The target is a twin-arginine translocation signal domain-containing protein from an unclassified Salinibacter.

Target sequence: MDDRQHVSRRKFLQRLGALGVVGAGAPSLLVACDSGGSNGGNVARTFEVTVEEITSSYPYSDQNNIGTAFAIDGGPGEVITLERGRRYEFALQESVQSGAGPAGFAHPFYIGRTAEGQGGDEFSQGVENAKSTSGSVFFTPPSEAPDTLYYQCDIHVYMGGKIEITG

Starting minibinder sequence: MKRLHLEEEVEPGLYEGYYIQNGKKIEVAVQIAPSKNKGLYRVLVKYLDGDETKEEIFDVKEEKIFEEAEEVLEEALQ

The two are predicted to dock like this:
């Protein structure tokens, strides 16, 4: 029983990574480093996106079949309200790519027209980096956007939540 | 000749292994979920192309999952 856990069985974890981590270090500050560029693109708000276990209080718990869902700032299936013409960031945290959920997998994040997910309903206008598993997806709701959209997973059904669009 | 070699499921719905191209092993993961399209499964194939992780997604009948995964990798990596 020795040593084999992180030595010879390297998997996709080496791609981006430095090793796991060393140190139970100091708490990290939230560091939003907008490049030193002059027009890093103003973002009205940044949402942190994780994948977390759900309970019966999750709006789509009866239709979800994986037991996890996207959480916005720690709230699974949180309903969010966005204003037309303003740019929003969905910062995909590590669990979106390598998830602690049942599958332990990537959950490509996109904006769709229905609550169901798994593609086919994608809303792409004003969206940058749709279906990413790391980094950020940006959304600037256009003036003609529907009043209701959904953030969703391209692979699993009913992992998302409702987006209300105002303005 | 079979080029996609997958180990046993490391977790329910997750296979890891490699695809052989010109004698080289390319790391691969195949992730499988039930599809909203009845009778089908939604499959994500993740593979390492150089230093870049790439993904292919498709819906397919259960018995064709690994055949389609191999075909998709063959097309993507040619």
């Amino acid at each position: 029983m020795d040593d084999r856990q992180h030595v010879s069985r390297r998997k996709f974890l080496q791609r981006l990574g430095a090793l796991g981590v060393v140190g139970a270090g100091a708490p990290s500050l939230l560091v939003a480093c907008d490049s030193g560029g002059s027009n890093g693109g103003n973002v009205a708000r940044t949402f942190e996106v994780t994948v977390e276990e759900i309970t019966s209080s999750y709006p789509y718990s009866d239709q979800n079949n994986i037991g996890t869902a996207f959480a916005i700032d720690g709230g699974p299936g949180e309903v969010i309200t966005l204003e037309r013409g303003r740019r929003y960031e969905f910062a995909l945290q590590e669990s979106v790519q390598s998830g602690a959920g049942p599958a332990g997998f990537a959950h490509p994040f996109y904006i769709g027209r229905t609550a169901e997910g798994q593609g086919g309903d994608e809303f792409s206008q004003g969206v940058e980096n749709a279906k990413s598993t790391s980094g950020s997806v940006f959304f600037t709701p256009p003036s003609e956007a529907p009043d209701t959209l959904y953030y969703q997973c391209d692979i699993h059904v009913y992992m998302g939540g409702k987006i209300e669009i105002t303005g | 000749m079979k080029r996609l070699h997958l180990e046993e499921e490391v977790e329910p719905g997750l296979y890891e292994g490699y695809y052989i191209q010109n004698g080289k092993k390319i790391e691969v993961a195949v992730q499988i979920a039930p599809s909203k399209n009845k009778g089908l499964y939604r499959v994500l194939v993740k593979y390492l192309d150089g230093d870049e992780t790439k993904e292919e997604i498709f819906d397919v009948k259960e018995e064709k999952i690994f055949e389609e995964a191999e075909e998709v990798l063959e097309e993507a990596l040619q």

All structures and changes in binding described here are computed predictions, not measurements.

## Design 1: positions 16, 33, 48 and 55

The binder receives Glu16Arg, Ala33Ser, Leu48Gln and Glu55Tyr. Its Glu16 and Leu48 have no stable partner, while Ala33 grazes target Ile155 and His156, and Glu55 grazes target Ala106, Pro108 and Thr133.

The modelled interaction is essentially unchanged, so the starting design remains the baseline. In a shifted pose, Ser33 hydrogen-bonds to target His156, and Tyr55 rests on target Pro108 and hydrogen-bonds to the Lys131 backbone. These gains may be offset as Arg16 approaches the like-charged target Arg10 and binder Leu14 leaves target Phe105.

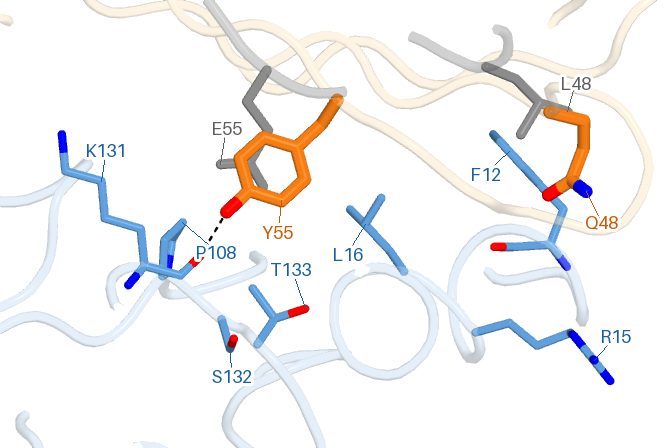
Glu55Tyr and Leu48Gln with target Phe12, Pro108 and Lys131; old side chains are gray, new ones orange and target residues blue. The close-ups each come from a single predicted structure, whose polar contacts are dashed; some don't hold up in repeat predictions, and the text doesn't count them.

## Design 2: positions 16 and 46

Glu16Arg is paired with Lys46Leu in the binder's fifth strand. Glu16 lacks a steady contact, and Lys46 only brushes target Phe12, Gln97 and Ala106.

This design comes out ahead in the prediction and becomes the baseline. The pose shifts, with Leu46 against target Phe12 and Arg16 skimming target Leu13. Leucine plausibly suits an aromatic neighbour better than a charged lysine does, though neither substitution is tested alone.

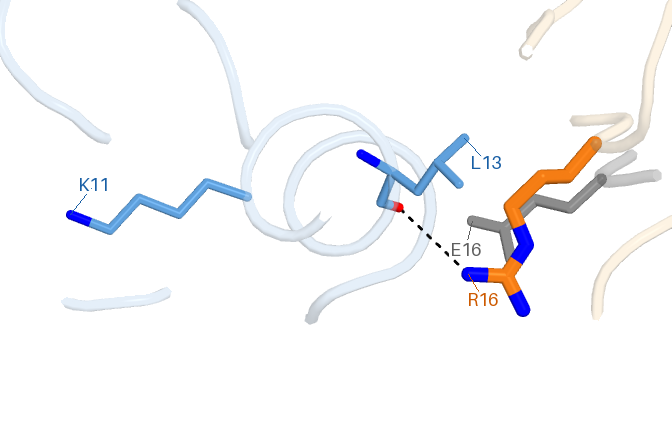
Glu16Arg with target Lys11 and Leu13.

## Design 3: positions 11, 36, 46 and 47

The substitutions are Glu11Tyr, Lys36Gln, Leu46Tyr and Tyr47Phe. Binder Glu11 lies against target Ala103 and Phe105, Leu46 meets target Phe12, and Tyr47 has no regular partner. Lys36 runs along the target's Glu116–Gly119 loop, hydrogen-bonding to its backbone.

The modelled interface deteriorates sharply, and the baseline stands. No reliable pose emerges, so the contacts cannot show which change is responsible.

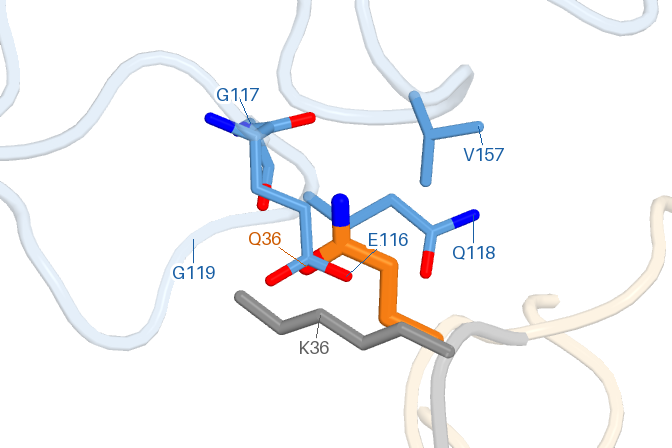
Lys36Gln, laid onto the baseline pose, with the target's Glu116–Gly119 loop.

## Design 4: positions 11, 42 and 57

Glu11Tyr, at the contact with target Ala103 and Phe105, is combined with Arg42Pro and Ile57Val. Binder Arg42 forms a salt bridge with target Asp154, hydrogen-bonds to the Gln118 and Asp154 backbones, and lies against both residues and Ile155. Ile57 touches target Asp154 and Ile155.

The predicted effect is strongly negative, and nothing is kept. Again the binder cannot be placed with confidence. Proline cannot supply arginine's polar bonds and fits poorly in a strand, but Glu11Tyr, shared with design 3, may also contribute.

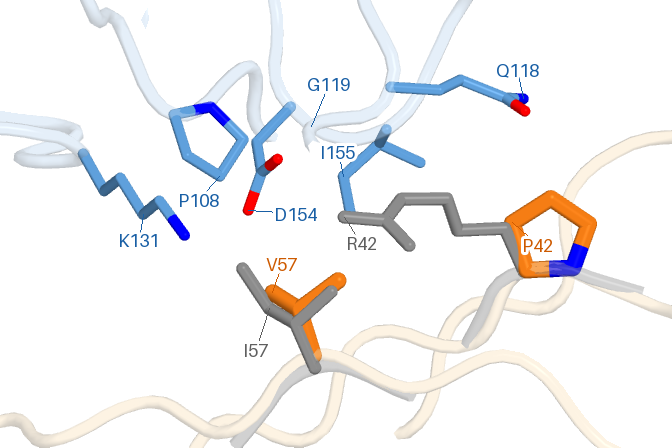
Arg42Pro and Ile57Val, laid onto the baseline pose, with target Gln118, Asp154 and Ile155.

## Design 5: position 55

Glu55His is the only substitution. The glutamate, in the binder's sixth strand, makes glancing contact with target Pro108, Lys131 and Thr133.

The change is predicted to strengthen binding and enters the baseline. As the pose adjusts, His55 settles on target Pro108 and hydrogen-bonds to the Lys131 backbone, while some packing elsewhere is lost. A flat ring with a hydrogen-bond donor probably suits this site. Tyrosine makes the same contacts in design 1, where accompanying changes may mask a benefit.

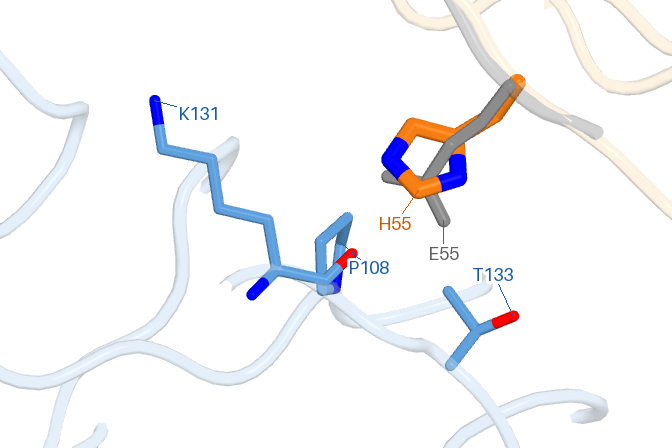
Glu55His, with the old binder laid onto the new pose, beside target Pro108, Lys131 and Thr133.

## Design 6: positions 9, 16 and 57

This design carries Glu9Gln, Ile57Val and the reversion Arg16Glu. Binder Glu9 has no steady partner, Arg16 now grazes target Phe12, and Ile57 rests on target Asp154.

The modelled interaction gets stronger, and all three changes are carried forward. In the shifted pose, Glu16 lies against target Phe12 and Val57 against target Ile155, while Gln9 stays free. Valine gains a hydrophobic partner, and glutamate may better suit the target's basic N-terminal region, but their contributions cannot be separated.

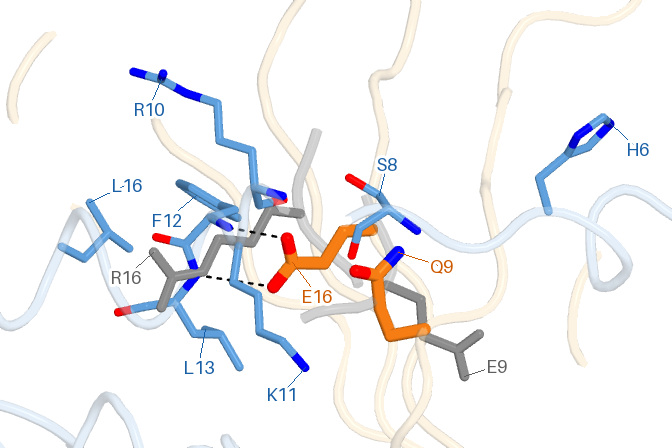
Arg16Glu and Glu9Gln with target His6, Arg10 and Phe12.

## Design 7: positions 10, 34 and 52

The binder takes Val10Ala, Pro34Tyr and Glu52Lys. Of the original residues, only Pro34 engages the target, through a backbone hydrogen bond to Gln118.

The design comes out level in the prediction, leaving the baseline in place. Tyr34 keeps that bond, which needs no particular side chain, and Ala10 and Lys52 find no partner. Binder Lys36 loses part of its hold on the target loop, perhaps balanced by gains such as a hydrogen bond from binder Asn37 to target Glu116.

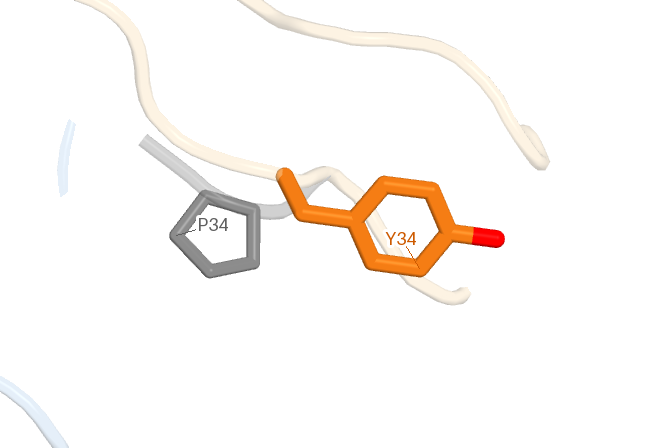
Pro34Tyr, with no target residue close enough to be drawn.

## Design 8: positions 27, 29, 48 and 71

Glu27Pro, Ala29Ser, Leu48Gln and Glu71Arg are introduced together. Binder Glu27, Ala29 and Leu48 all touch target Phe12; Glu27 also forms a salt bridge with target Arg15, and Leu48 reaches target Leu16. Glu71, in the binder's helix, makes no stable contact.

The modelled interface improves, giving a new baseline. None of the new residues holds a steady contact, although binder Leu44 gains target Ala106 and binder Thr53 gains target Gln97. The local contacts do not explain the result, but the lost packing on target Phe12 appears dispensable.

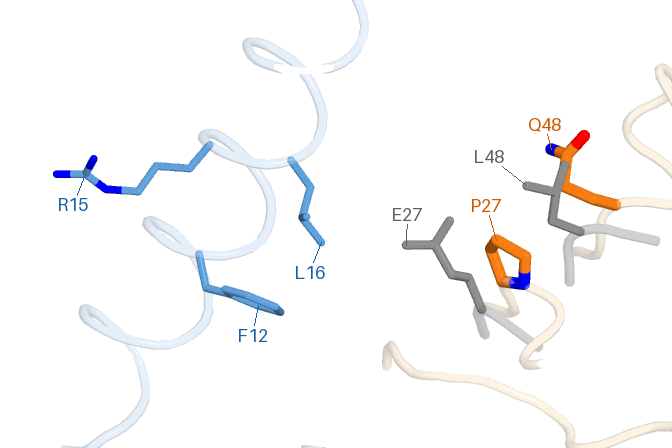
Glu27Pro and Leu48Gln with target Phe12, Arg15 and Leu16.

## Design 9: position 9

Gln9Tyr alters a binder loop residue that lightly touches target His6.

The substitution is predicted to weaken binding and is dropped. Tyr9 lies against target Ser8, and binder Pro27 picks up target Leu19. These contacts offer no clear reason for the loss, and suggest that extra contact with the target's N-terminal region need not help.

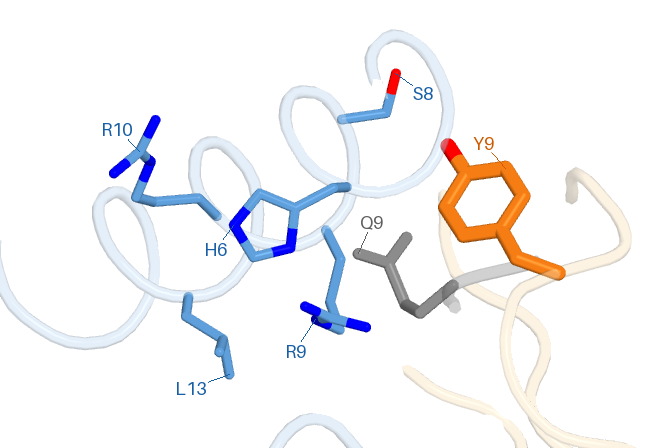
Gln9Tyr with target His6, Ser8 and Arg9.

## Design 10: positions 8, 9 and 16

The substitutions are Glu8Leu, Gln9Ile and Glu16Thr. Binder Glu8 has no fixed partner, while Gln9 and Glu16 skim target His6 and Leu13, respectively.

The design comes out behind in the prediction, so the baseline is retained. None of the new side chains engages the target, and the pose shifts, separating binder Leu44 from target Ala106 and binder Thr53 from target Gln97. Losing these contacts, both gained in design 8, may account for the decline.

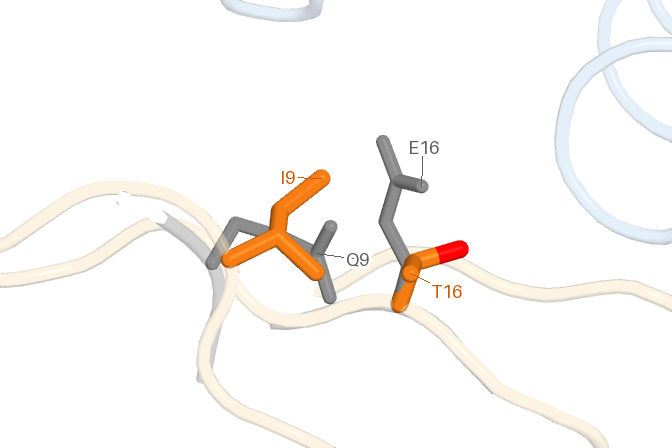
Gln9Ile and Glu16Thr, with the old binder laid onto the new pose and no target residue near enough to draw.

## Design 11: positions 13 and 42

Gly13Leu accompanies Arg42Tyr. Binder Gly13 sits in a loop at the edge of target Phe105, while Arg42 links target Gln118, Asp154 and Ile155.

The modelled interaction gets much weaker, and both changes are discarded. No dependable pose is found. Tyrosine lacks the charge to pair with target Asp154, although replacing a flexible glycine could also strain the binder's loop.

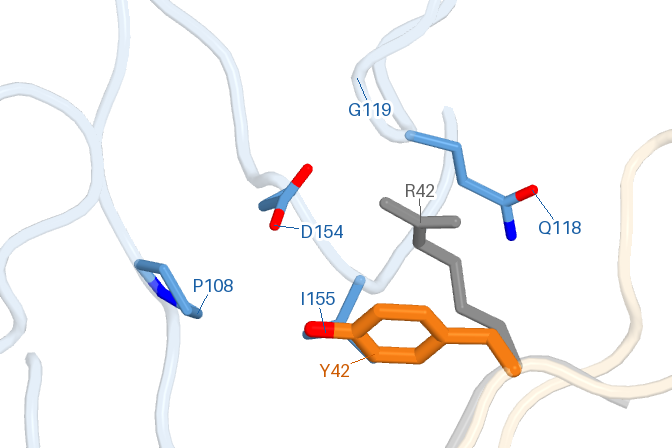
Arg42Tyr, laid onto the baseline pose, with target Gln118, Asp154 and Ile155.

## Design 12: positions 10, 12, 16 and 42

This design combines Val10Thr, Pro12Leu, Glu16Thr and Arg42Gly. Binder Val10 rests on target His6, Pro12 and Glu16 graze target Phe105 and Leu13, respectively, and Arg42 bridges to target Asp154.

It falls far behind the baseline in the prediction and is set aside. The binder shifts, with Thr10 brushing target Phe105 and Leu12 meeting target Ile66. Gly42 and Thr16 hold nothing, and binder His55 leaves target Pro108. Removing the arginine side chain probably releases a central anchor.

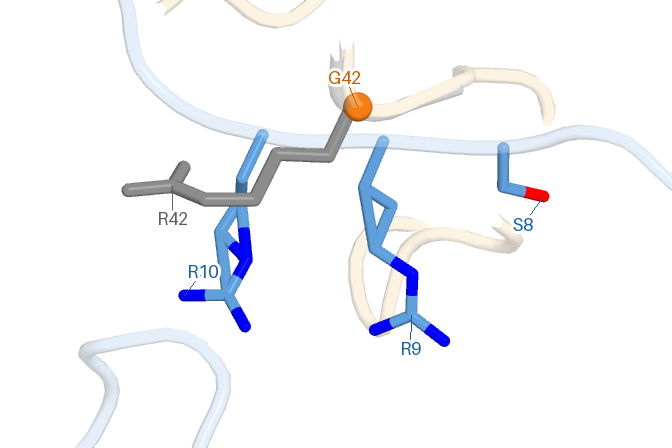
Arg42Gly, with the old binder laid onto the new pose, beside target Ser8, Arg9 and Arg10.

## Design 13: positions 8 and 42

Glu8Arg changes a binder residue without a steady partner, and Arg42His changes the one bonded to target Gln118 and Asp154.

The predicted effect is large and negative, so the baseline holds. Arg8 makes no stable contact. His42 still touches target Gln118 and Ile155 and hydrogen-bonds to the Asp154 backbone, but the salt bridge and the bond to Gln118 disappear. Arginine's charge and reach therefore seem to matter beyond its packing.

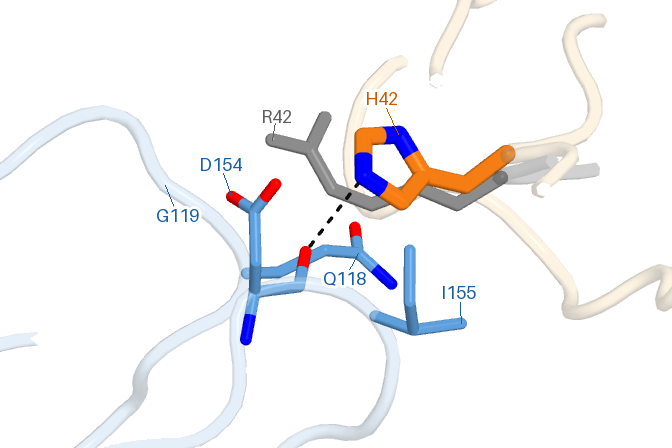
Arg42His with target Gln118, Asp154 and Ile155.

## Design 14: positions 7, 8, 11 and 36

The binder receives Glu7Asn, Glu8Val, Glu11Met and Lys36Gln. Its Glu7 and Glu8 are unengaged, and Glu11 lies on target Phe105. Lys36 rests on target Gln118 and hydrogen-bonds with that residue and the Gly117 backbone.

The modelled interface deteriorates, and the baseline is kept. Met11 preserves the Phe105 contact. Gln36 retains its hold on target Gln118 and adds Glu116 and Val157, but loses the Gly117 bond. That loss may contribute, as may binder Arg42 now lying near the like-charged target Lys131.

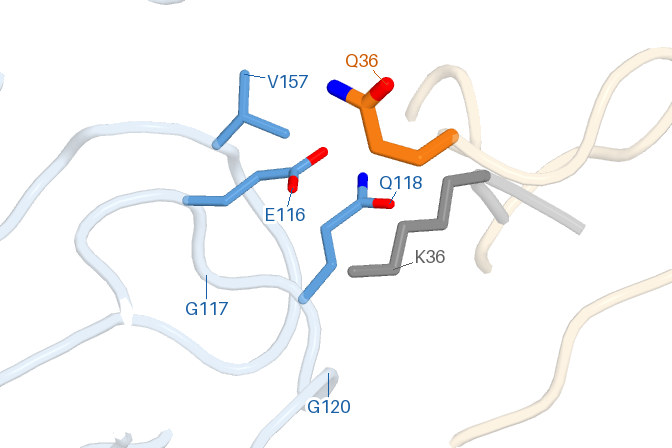
Lys36Gln with target Glu116, Gly117, Gln118 and Val157.

## Design 15: positions 36 and 42

Lys36Ser and Arg42Gln replace two basic binder residues that contact target Gln118, the lysine also reaching Gly117 and the arginine Asp154 and Ile155.

Together they are predicted to weaken binding greatly, and neither is adopted. Ser36 keeps only its main-chain bond to target Gln118, and Gln42 only its packing against target Ile155. The shorter, neutral side chains apparently cannot sustain the polar network.

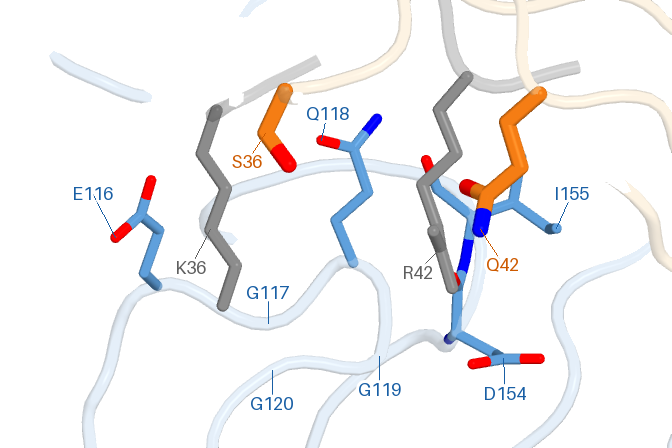
Arg42Gln and Lys36Ser with target Gly117, Gln118, Asp154 and Ile155.

## What the predictions favor

Design 8 is the best overall, with a confidently modelled interface, and comes out far ahead of the starting binder in the prediction. It carries Glu9Gln, Glu27Pro, Ala29Ser, Lys46Leu, Leu48Gln, Glu55His, Ile57Val and Glu71Arg.

Final sequence: MKRLHLEEQVEPGLYEGYYIQNGKKIPVSVQIAPSKNKGLYRVLVLYQDGDETKHEVFDVKEEKIFEEAERVLEEALQ

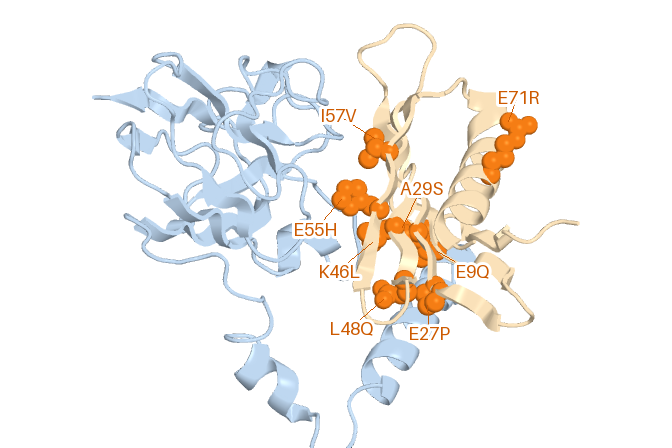
The final complex, with the target pale blue, the binder pale orange and side chains that differ from the start as orange spheres.

The predictions favor a binder that grips the target's loops. Binder position 42 calls for arginine, whose long, charged side chain pairs with target Asp154 and bonds to the Gln118 and Asp154 backbones. Every design replacing it falls far behind, although each also carries other changes. Lysine appears preferable at binder position 36, where it reaches the target Gly117 backbone. At position 55, histidine packs against target Pro108 and bonds to the Lys131 backbone, and is the only substitution with a predicted benefit in isolation.

Around these, aliphatic binder residues provide packing: Leu44 on target Ala106, Pro108 and Ile155, Val57 on Ile155, and Leu14 on Gly104 and Phe105. Binder Gln31 adds a hydrogen bond to the target Ala106 backbone, and Thr53 rests on target Gln97. The predictions argue against shorter or neutral residues at binder positions 36 and 42, against bulky hydrophobic residues at position 9 and, less certainly, against tyrosine at position 11.